Editing a minibinder against a bacterial FPG-type domain-containing protein

Target, a bacterial FPG-type domain-containing protein: MIADRVALQAMDPGGVDVSTTDLAAFSERLLRENHTLKRQLTDPRLFSGIGNACSDEILHRARLSPILLSKAMQPAQVAQLFGAARAVLAEWTERLRNEAGDWPGKVTAFHPQMAAHGRYGQPCPVCGTPVQRIVHADNETNYCARCQTGGKLLADRALSRLLKASWPKNVDELG

Starting binder, 64 residues: DEILLAFELFAFYYDFNVKKRGIKISDKFIRKLIKLFKKSPEVFKQFKDYIKENDKKIYKKFLQ

Modelled complex:
């Protein structure tokens, strides 16, 4: 049973803090194992403080697919992701500071400027196309197909049907 | 391109359902994946490498 901050700190998974590290350290952690970017960003043993919501925002900002495999990335894409992660984390830190001081009782104002997370079916603030989702375990990943996946829709519950089914080539074909 | 997307969706499924939750992948499904991914030598190599790193039992049974 975790009883205090000391015991909690002793259970630290060891993830690097992207806001204080450099590209080389970020790259080593990201490329340590070959997994999808959503998986790598949300692994607390790799990166400290990047959860489900934050990873959606980072991947949207970077214009990268949540299912791109880490070891398939080109160096420019890794730098893109690093820059996006630092920018999003800095913005989140500023919003949390402002929320605590200036906006007591405005319960939904905490995340008024999300680009992707929680916005399934709503317009992407960059390109206007409806934000999509793919579900994993008991969480979901929200993404903009036009910005992040070349217009390709991703599906999460019918993988066996994916092997047989014809997918729309991009979001515009859905109407 | 479609075959690459199929592999990426499989890896996403594996990352979150099989690895974390212990959901098993049937031999029949693995054989379907192999048949599909062999249509692209580049994707098939990525699939083999991914399974070699992530599931030694499947690798030894189907891909070694």
């Amino acid at each position: 049973m975790i009883a205090d901050r000391v015991a909690l700190q002793a259970m630290d998974p060891g993830g690097v803090d992207v806001s204080t590290t450099d590209l080389a350290a970020f790259s080593e952690r990201l490329l340590r194992e070959n997994h999808t970017l959503k998986r790598q960003l949300t692994d607390p043993r790799l990166f400290s403080g990047i959860g489900n919501a934050c990873s959606d925002e980072i991947l949207h900002r970077a214009r990268l697919s949540p299912i791109l495999l880490s070891k398939a990335m080109q160096p420019a894409q890794v730098a893109q992701l690093f820059g996006a992660a630092r920018a999003v984390l800095a913005e989140w830190t500023e919003r949390l500071r402002n929320e605590a001081g200036d906006w007591p009782g405005k319960v939904t104002a905490f995340h008024p400027q999300m680009a992707a997370h929680g916005r399934y079916g709503q317009p992407c603030p960059v390109c206007g196309t409806p934000v999509q989702r793919i579900v994993h375990a008991d969480n979901e990943t929200n993404y903009c197909a036009r910005c992040q996946t070349g217009g390709k829709l991703l599906a999460d519950r019918a993988l066996s049907r994916l092997l047989k089914a014809s997918w729309p080539k991009n979001v515009d074909e859905l109407g | 391109d479609e075959i690459l997307l199929a592999f990426e969706l499989f890896a996403f499924y594996y990352d979150f359902n099989v690895k974390k939750r212990g959901i098993k992948i049937s031999d029949k499904f693995i054989r379907k994946l192999i048949k599909l991914f062999k249509k692209s030598p580049e994707v098939f190599k990525q699939f083999k490498d991914y399974i070699k790193e992530n599931d030694k039992k499947i690798y030894k049974k189907f891909l070694q």

The binder has three helices and meets the target mainly through the first. This helix lies across the target's hydrophobic loop residues Ile67, Leu69 and Leu154, then reaches a more polar area formed by His35, Thr36, Lys38, Arg39 and the strand residue His136. The binder's second helix rests against target Leu163, and its third touches target Leu69. All structures and changes in binding described here are computed, not measured.

Step 1. Binder Phe12 to Asn. This first-helix ring sits among the target's Thr36, Lys38, Ile67, Ile134 and His136. Predicted affinity falls sharply, and no reliable bound arrangement emerges, so the edit is dropped. A small polar amide probably cannot fill the space between the two isoleucines or replace the ring's nonpolar surface.

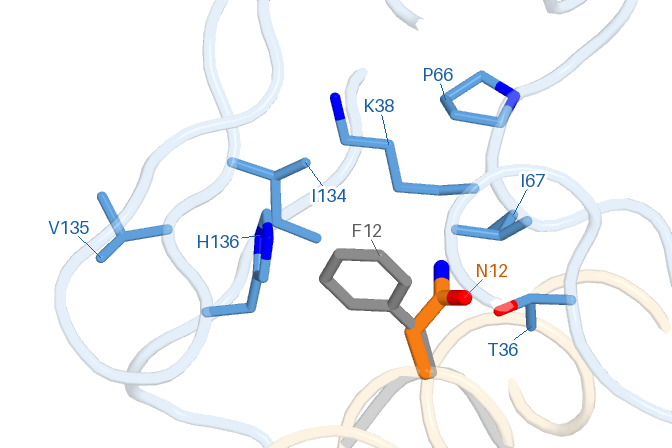
Phe12 to Asn, overlaid on the earlier pose near target Thr36, Lys38, Ile67, Ile134 and His136, with the old side chain gray, the new one orange and target residues blue. Throughout, dashed lines are the polar contacts of just the one model drawn; the text follows the consensus of the predictions, so the two can differ.

Step 2. Binder Glu8 to His. The glutamate, one turn earlier on the helix, lies against target Ile67 and Leu69. The predicted effect is strongly negative, and the starting design stays. The variant cannot be placed on the target with confidence. A rigid imidazole may fit this surface less well than a flexible chain, though there are no contacts to confirm it.

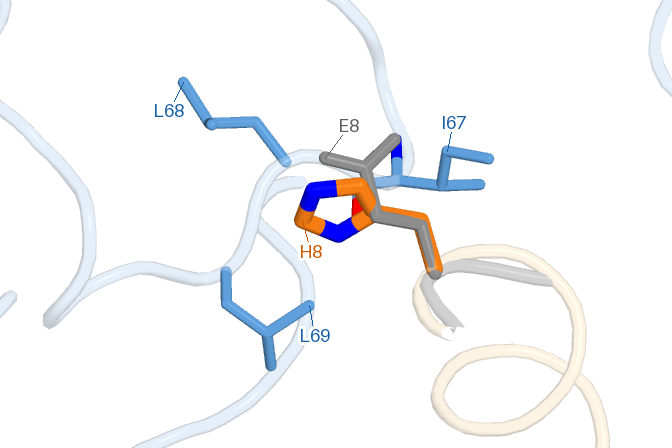
Glu8 to His, overlaid on the earlier pose beside target Ile67, Leu68 and Leu69.

Step 3. Binder Leu5 to Ala. Near the start of the first helix, the leucine only grazes target Ile67, Lys152, Leu153 and Leu154. Predicted affinity falls a long way, leaving no trustworthy pose, and Leu5 is kept. Such light contacts do not readily explain the loss. The leucine may shield the edge of the hydrophobic patch or support the binder's own fold.

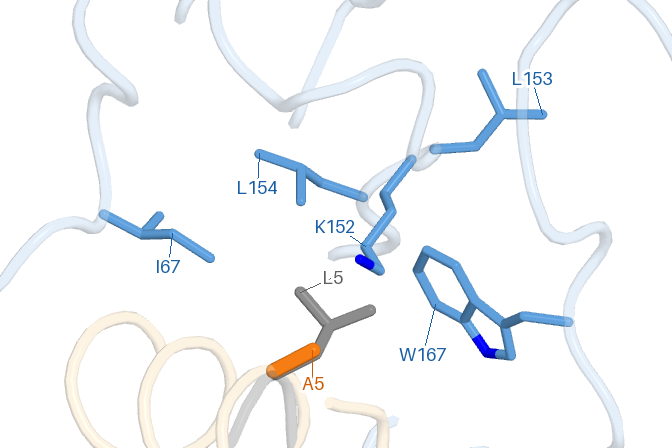
Leu5 to Ala, overlaid on the earlier pose near target Ile67, Lys152, Leu153 and Leu154.

Step 4. Binder Ser40 to Asp and Gln46 to Met. Ser40 is in a loop and Gln46 in the third helix, and neither has a lasting contact with the target. The predicted effect is positive, and both edits enter the best design so far. Asp40 stays off the target, while Met46 brushes target Ala72. Binder Tyr13 and Asn17 now engage target His136, binder Phe16 moves from that histidine to target Asn139, and binder Asp1 loses its salt bridge to target Lys152. The benefit may be indirect, and it cannot be assigned to either edit.

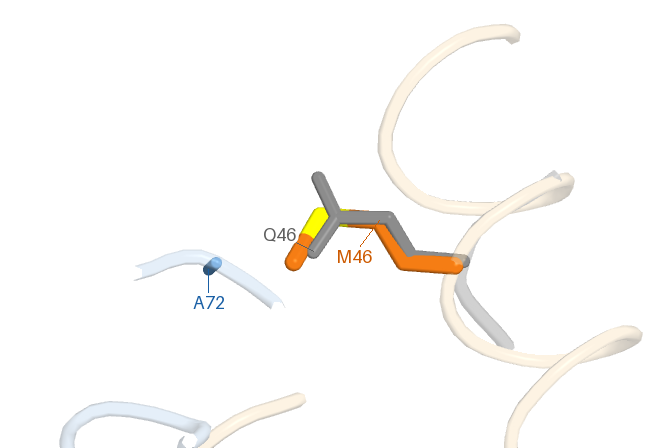
Gln46 to Met, shown with target Ala72.

Step 5. Binder Glu8 to Gln. In the best design so far, the glutamate rests on target Ile67. Predicted affinity rises, and Gln8 is carried forward. It keeps the Ile67 contact, while binder Phe16 returns to target His136 and the new Tyr13 and Asn17 contacts disappear. Glutamine has the shape of glutamate without the charge, so it probably costs less to shield from water against a hydrophobic surface. Unlike the histidine of step 2, it also remains slender and flexible.

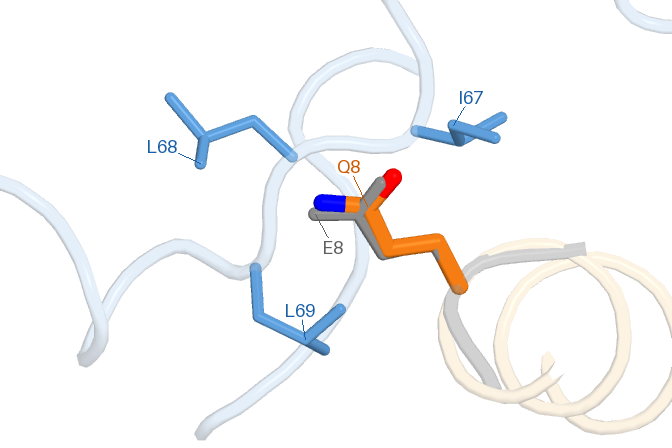
Glu8 to Gln, beside target Ile67, Leu68 and Leu69.

Step 6. Binder Phe12 to Trp and Asp15 to Val. Phe12 occupies the site between target Ile67 and Ile134. Asp15, a turn further on, hydrogen-bonds to target His35 and to the side chain and backbone of Thr36, and lies against Arg39. The predicted effect is large and negative, with no dependable pose, and neither edit is kept. Tryptophan may be too bulky, and a valine side chain cannot form hydrogen bonds. Either could account for the loss.

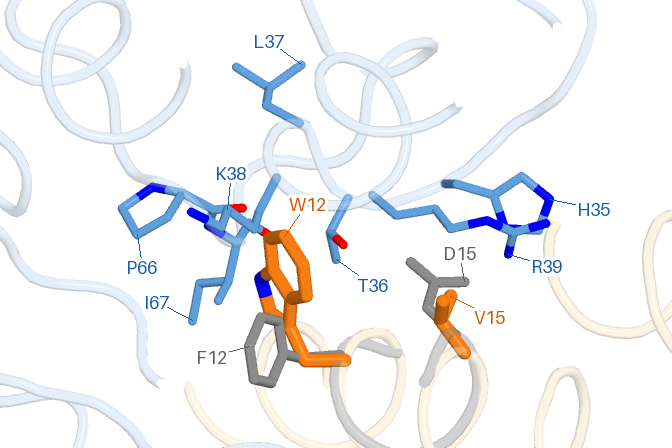
Phe12 to Trp and Asp15 to Val, overlaid on the earlier pose near target His35, Thr36, Lys38, Arg39 and Ile67.

Step 7. Binder Glu2 to Lys and Gln8 to Arg. Glu2, at the start of the first helix, touches target Leu162, and Gln8 touches target Ile67. Predicted affinity falls steeply, and the pair is set aside. The bound arrangement becomes uncertain. Arginine would put a bulky charged group by the hydrophobic patch, and both edits make the binder more positive at a site rich in lysine and arginine. Their shares cannot be separated.

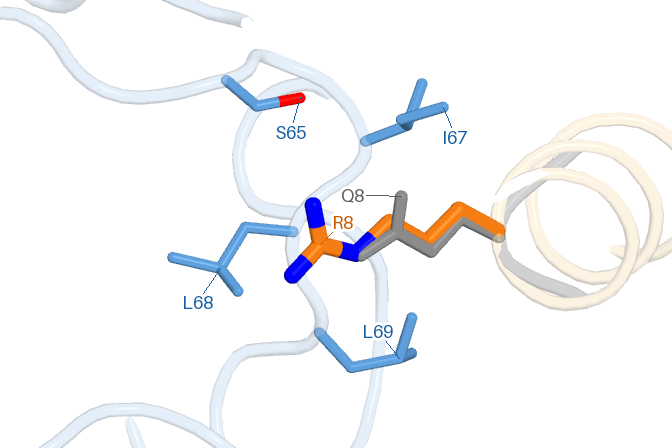
Gln8 to Arg, overlaid on the earlier pose near target Ser65, Ile67, Leu68 and Leu69.

Step 8. Binder Glu53 to Leu. From the third helix, the glutamate forms a salt bridge with target Lys71 and a hydrogen bond to the backbone of target Asn34. The predicted effect is strongly negative, so Glu53 stays. Leu53 finds no stable partner and the binder shifts, with its Phe29 leaving target Trp167. New contacts from binder Glu2, Leu9 and Phe10 to target Lys169, Leu162 and Leu159 do not compensate. The carboxylate likely fixes this end of the binder through bonds that leucine cannot make.

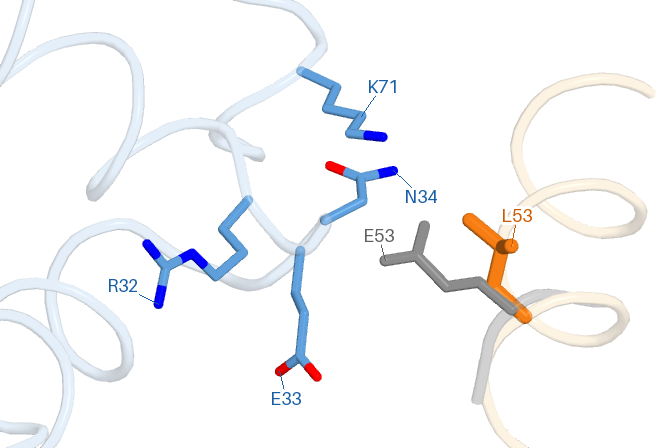
Glu53 to Leu, near target Arg32, Glu33, Asn34 and Lys71.

Step 9. Binder Leu5 to Ile and Phe16 to Asp. Leu5 skims target Ile67, Leu153 and Leu154, while Phe16, late in the first helix, lies against target Lys38, Arg39 and His136. Predicted affinity falls, and both edits are dropped. Ile5 meets target Lys152, and Asp16 makes only faint contact with target His136 and Ala137. Binder Tyr13 gains contacts with target Val135 and His136, but binder Asp15 and Glu53 lose their hydrogen bonds to target Thr36 and Asn34. Aspartate seems too short to replace the ring, though Ile5 may contribute.

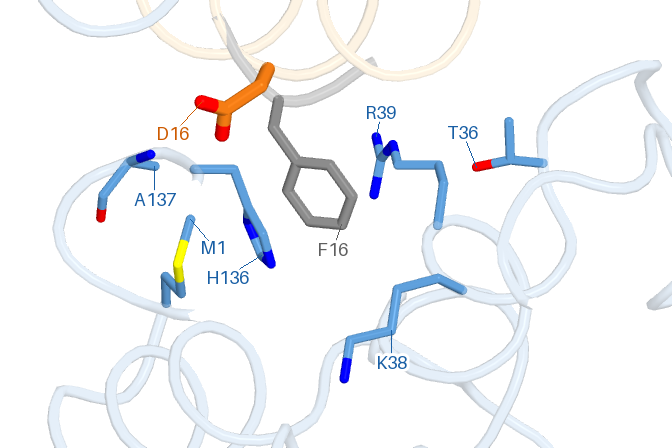
Phe16 to Asp, near target Thr36, Lys38, Arg39, His136 and Ala137.

Step 10. Binder Asp1 to Tyr and Asn54 to Tyr. The terminal Asp1 again shows its salt bridge to target Lys152 in this comparison. Asn54, in the third helix, hydrogen-bonds to target His35 and the Asn34 backbone. The predicted effect is heavily negative, and neither tyrosine is retained. Tyr1 has no consistent partner. Tyr54 keeps the hydrogen bonds and leans on His35, but binder Glu53 loses its bonds to target Asn34 and Lys71, and binder Tyr50 leaves target Leu69. The larger ring may displace its neighbors, and the lost Asp1 charge may also matter.

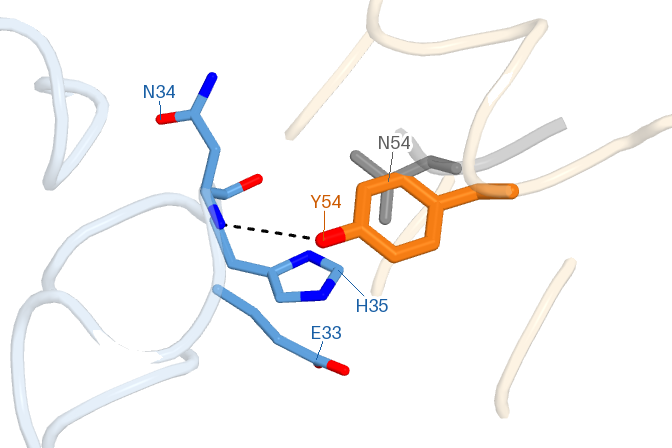
Asn54 to Tyr, beside target Glu33, Asn34 and His35.

Step 11. Binder Leu9 to Val and Asn54 to Gln. Leu9, in the first helix, nestles against target Ile67 and Leu154, and Asn54 bonds to target Asn34 and His35. Predicted affinity falls far, so the best design so far is unchanged. Val9 only just reaches its partners and target Ala158, while Gln54 merely brushes His35. Binder Glu53 loses its bond to Asn34, although binder Phe29 gains target Pro168. Both edits preserve chemistry but change length, which suggests that reach matters at one or both positions.

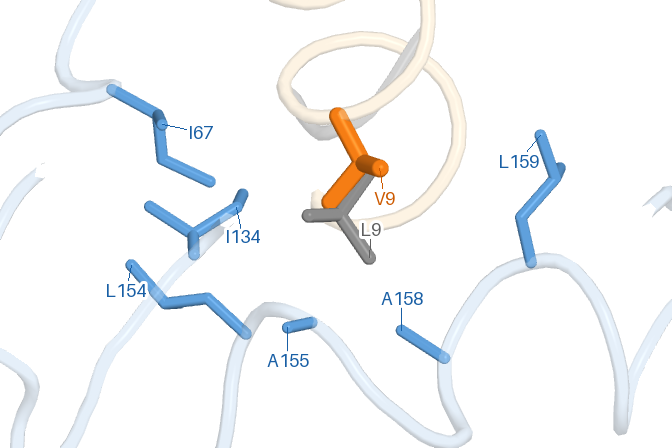
Leu9 to Val, near target Ile67, Ile134, Leu154 and Ala158.

Step 12. Binder Phe16 to Glu and Tyr50 to Phe. Phe16 contacts target Lys38, Arg39 and His136, and Tyr50, in the third helix, contacts target Asn34 and Leu69. The predicted effect is negative, and the pair is discarded. Glu16 hydrogen-bonds to His136 but forms no salt bridge with Lys38 or Arg39, and Phe50 retains only Leu69. Hydrogen bonds from binder Asp15 to target Thr36 and from binder Glu53 to target Asn34 also go. The loss could come from the missing ring, the missing hydroxyl or both.

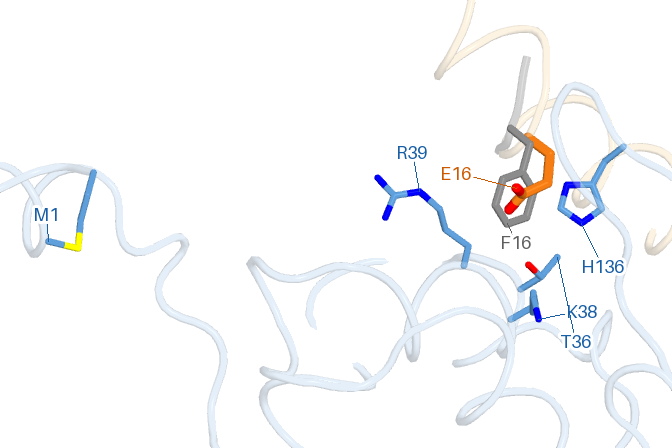
Phe16 to Glu, near target Thr36, Lys38, Arg39 and His136.

Step 13. Binder Glu2 to Lys and Phe16 to Glu. Glu2 touches target Leu162, and Phe16 spans target Lys38, Arg39 and His136. Predicted affinity falls sharply, and neither edit goes forward. The binder shifts, Lys2 has no regular contact, Glu16 keeps only His136, and binder Glu53 loses its bond to target Asn34. The drop exceeds that of step 12, which casts suspicion on Lys2, also present in step 7, though it is not tested alone.

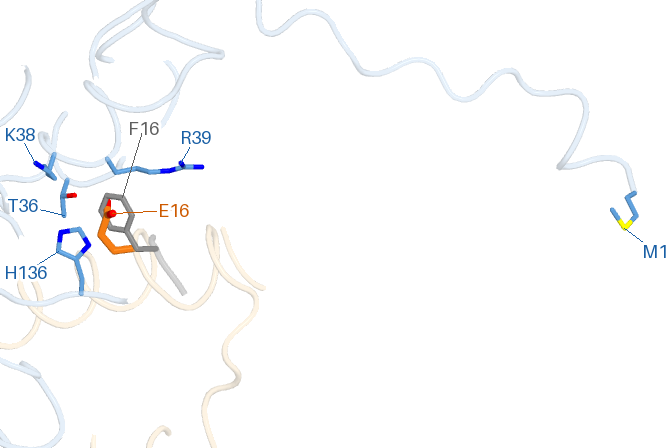
Phe16 to Glu, shown with target Thr36, Lys38, Arg39 and His136.

Step 14. Binder Lys19 to Glu. The lysine, near the end of the first helix, has no persistent target contact. The predicted effect is strongly positive, and Glu19 joins the best design so far. It forms a salt bridge with target Arg39, and binder Phe29 gains contact with target Pro168. Reversing the charge beside the arginine probably supplies enough attraction to outweigh the like charge of nearby target Glu33.

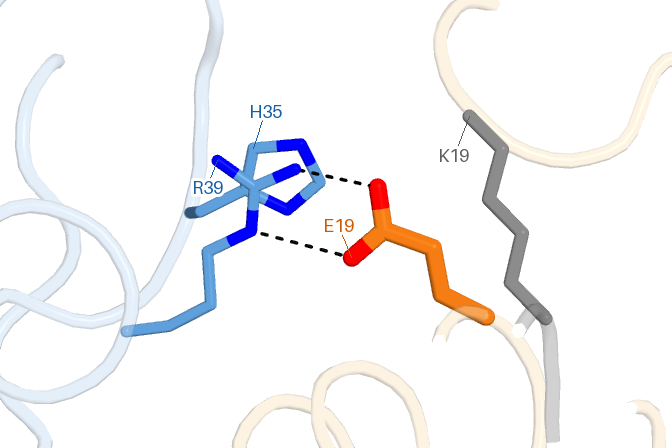
Lys19 to Glu, beside target His35 and Arg39.

Step 15. Binder Phe16 to Glu, as a single edit. The ring still lies against target Lys38, Arg39 and His136. Predicted affinity falls, and Phe16 is kept. Glu16 hydrogen-bonds to His136 and binder Asn54 bonds to target His35, but position 16 loses contact with both basic residues. In line with steps 9, 12 and 13, the long lysine and arginine side chains appear to offer a surface for a ring here, and a nearby positive charge does not guarantee that an acid will pair with it.

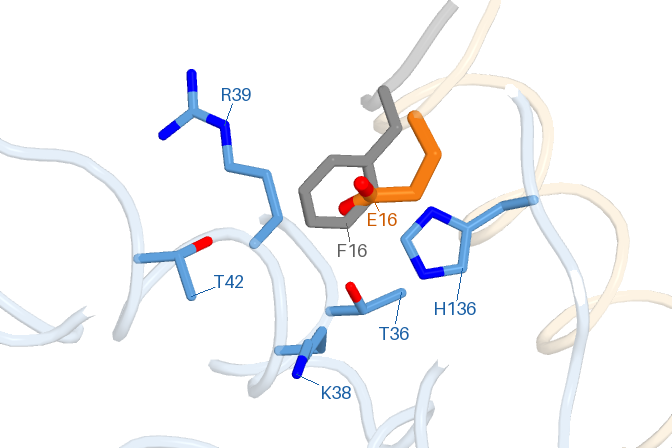
Phe16 to Glu, among target Thr36, Lys38, Arg39, Thr42 and His136.

Step 16. Binder Gln8 to Leu and Leu9 to Val. Gln8 touches target Ile67 and Leu69, and Leu9 touches target Ile67 and Leu154. The predicted effect is large and negative, so both edits are dropped. Leu8 keeps both partners, but Val9 only grazes Ile67, Leu154 and Leu159. Binder Ala11 and Phe29 lose target Leu69 and Pro168, while binder Asn54 gains a bond to target His35. As in step 11, valine looks too short, although neither step isolates it.

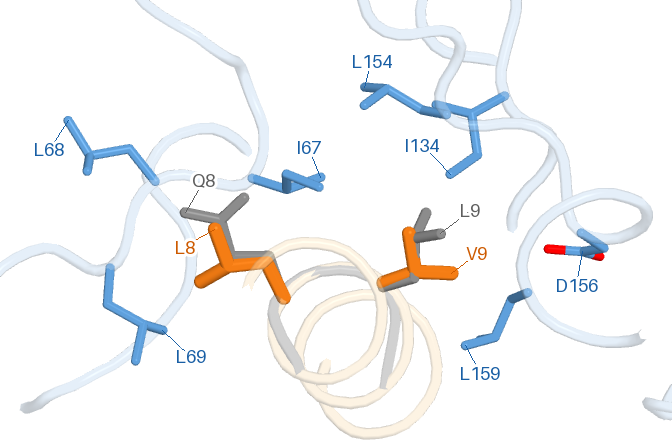
Gln8 to Leu and Leu9 to Val, near target Ile67, Leu69, Leu154 and Leu159.

The best design overall comes from step 14 and carries Glu8 to Gln, Lys19 to Glu, Ser40 to Asp and Gln46 to Met. Its predicted affinity is far above that of the start, and its interface is modelled with confidence.

Final binder: DEILLAFQLFAFYYDFNVEKRGIKISDKFIRKLIKLFKKDPEVFKMFKDYIKENDKKIYKKFLQ

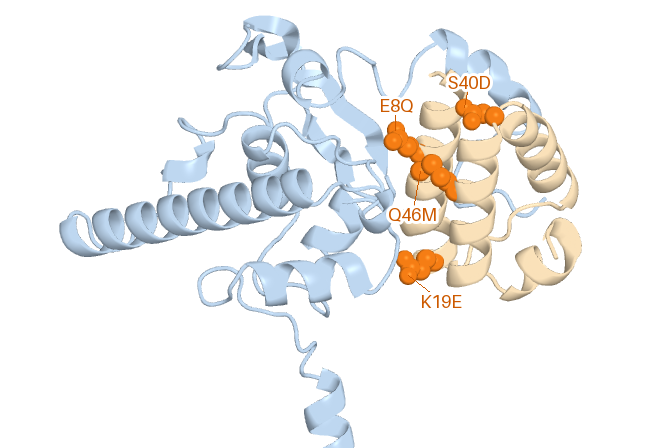
The whole final complex, with the target pale blue, the binder pale orange and the side chains that differ from the start as orange spheres.

The predictions favor a first helix that covers the target's hydrophobic patch with well-sized side chains: Phe12 between target Ile67 and Ile134, Leu9 against target Leu154, Leu5 at the rim, and a neutral, flexible Gln8 over target Ile67 and Leu69. Further along, they favor the Phe16 ring against target Lys38, Arg39 and His136, and an acid at position 19 to pair with Arg39. The modelled interface also relies on binder Asp15 bonding to target His35 and Thr36, and on binder Glu53 holding target Lys71 and the Asn34 backbone, with Asn54 alongside. Binder Phe29 and Leu36 add nonpolar contact around target Leu162 to Pro168, though neither is edited.

Single edits predict losses from asparagine at binder position 12, alanine at 5, histidine at 8, glutamate at 16 and leucine at 53. Paired edits suggest, less firmly, avoiding added positive charge at 2 and 8, a shorter side chain at 9, a larger one at 12 or 54, and a nonpolar one at 15.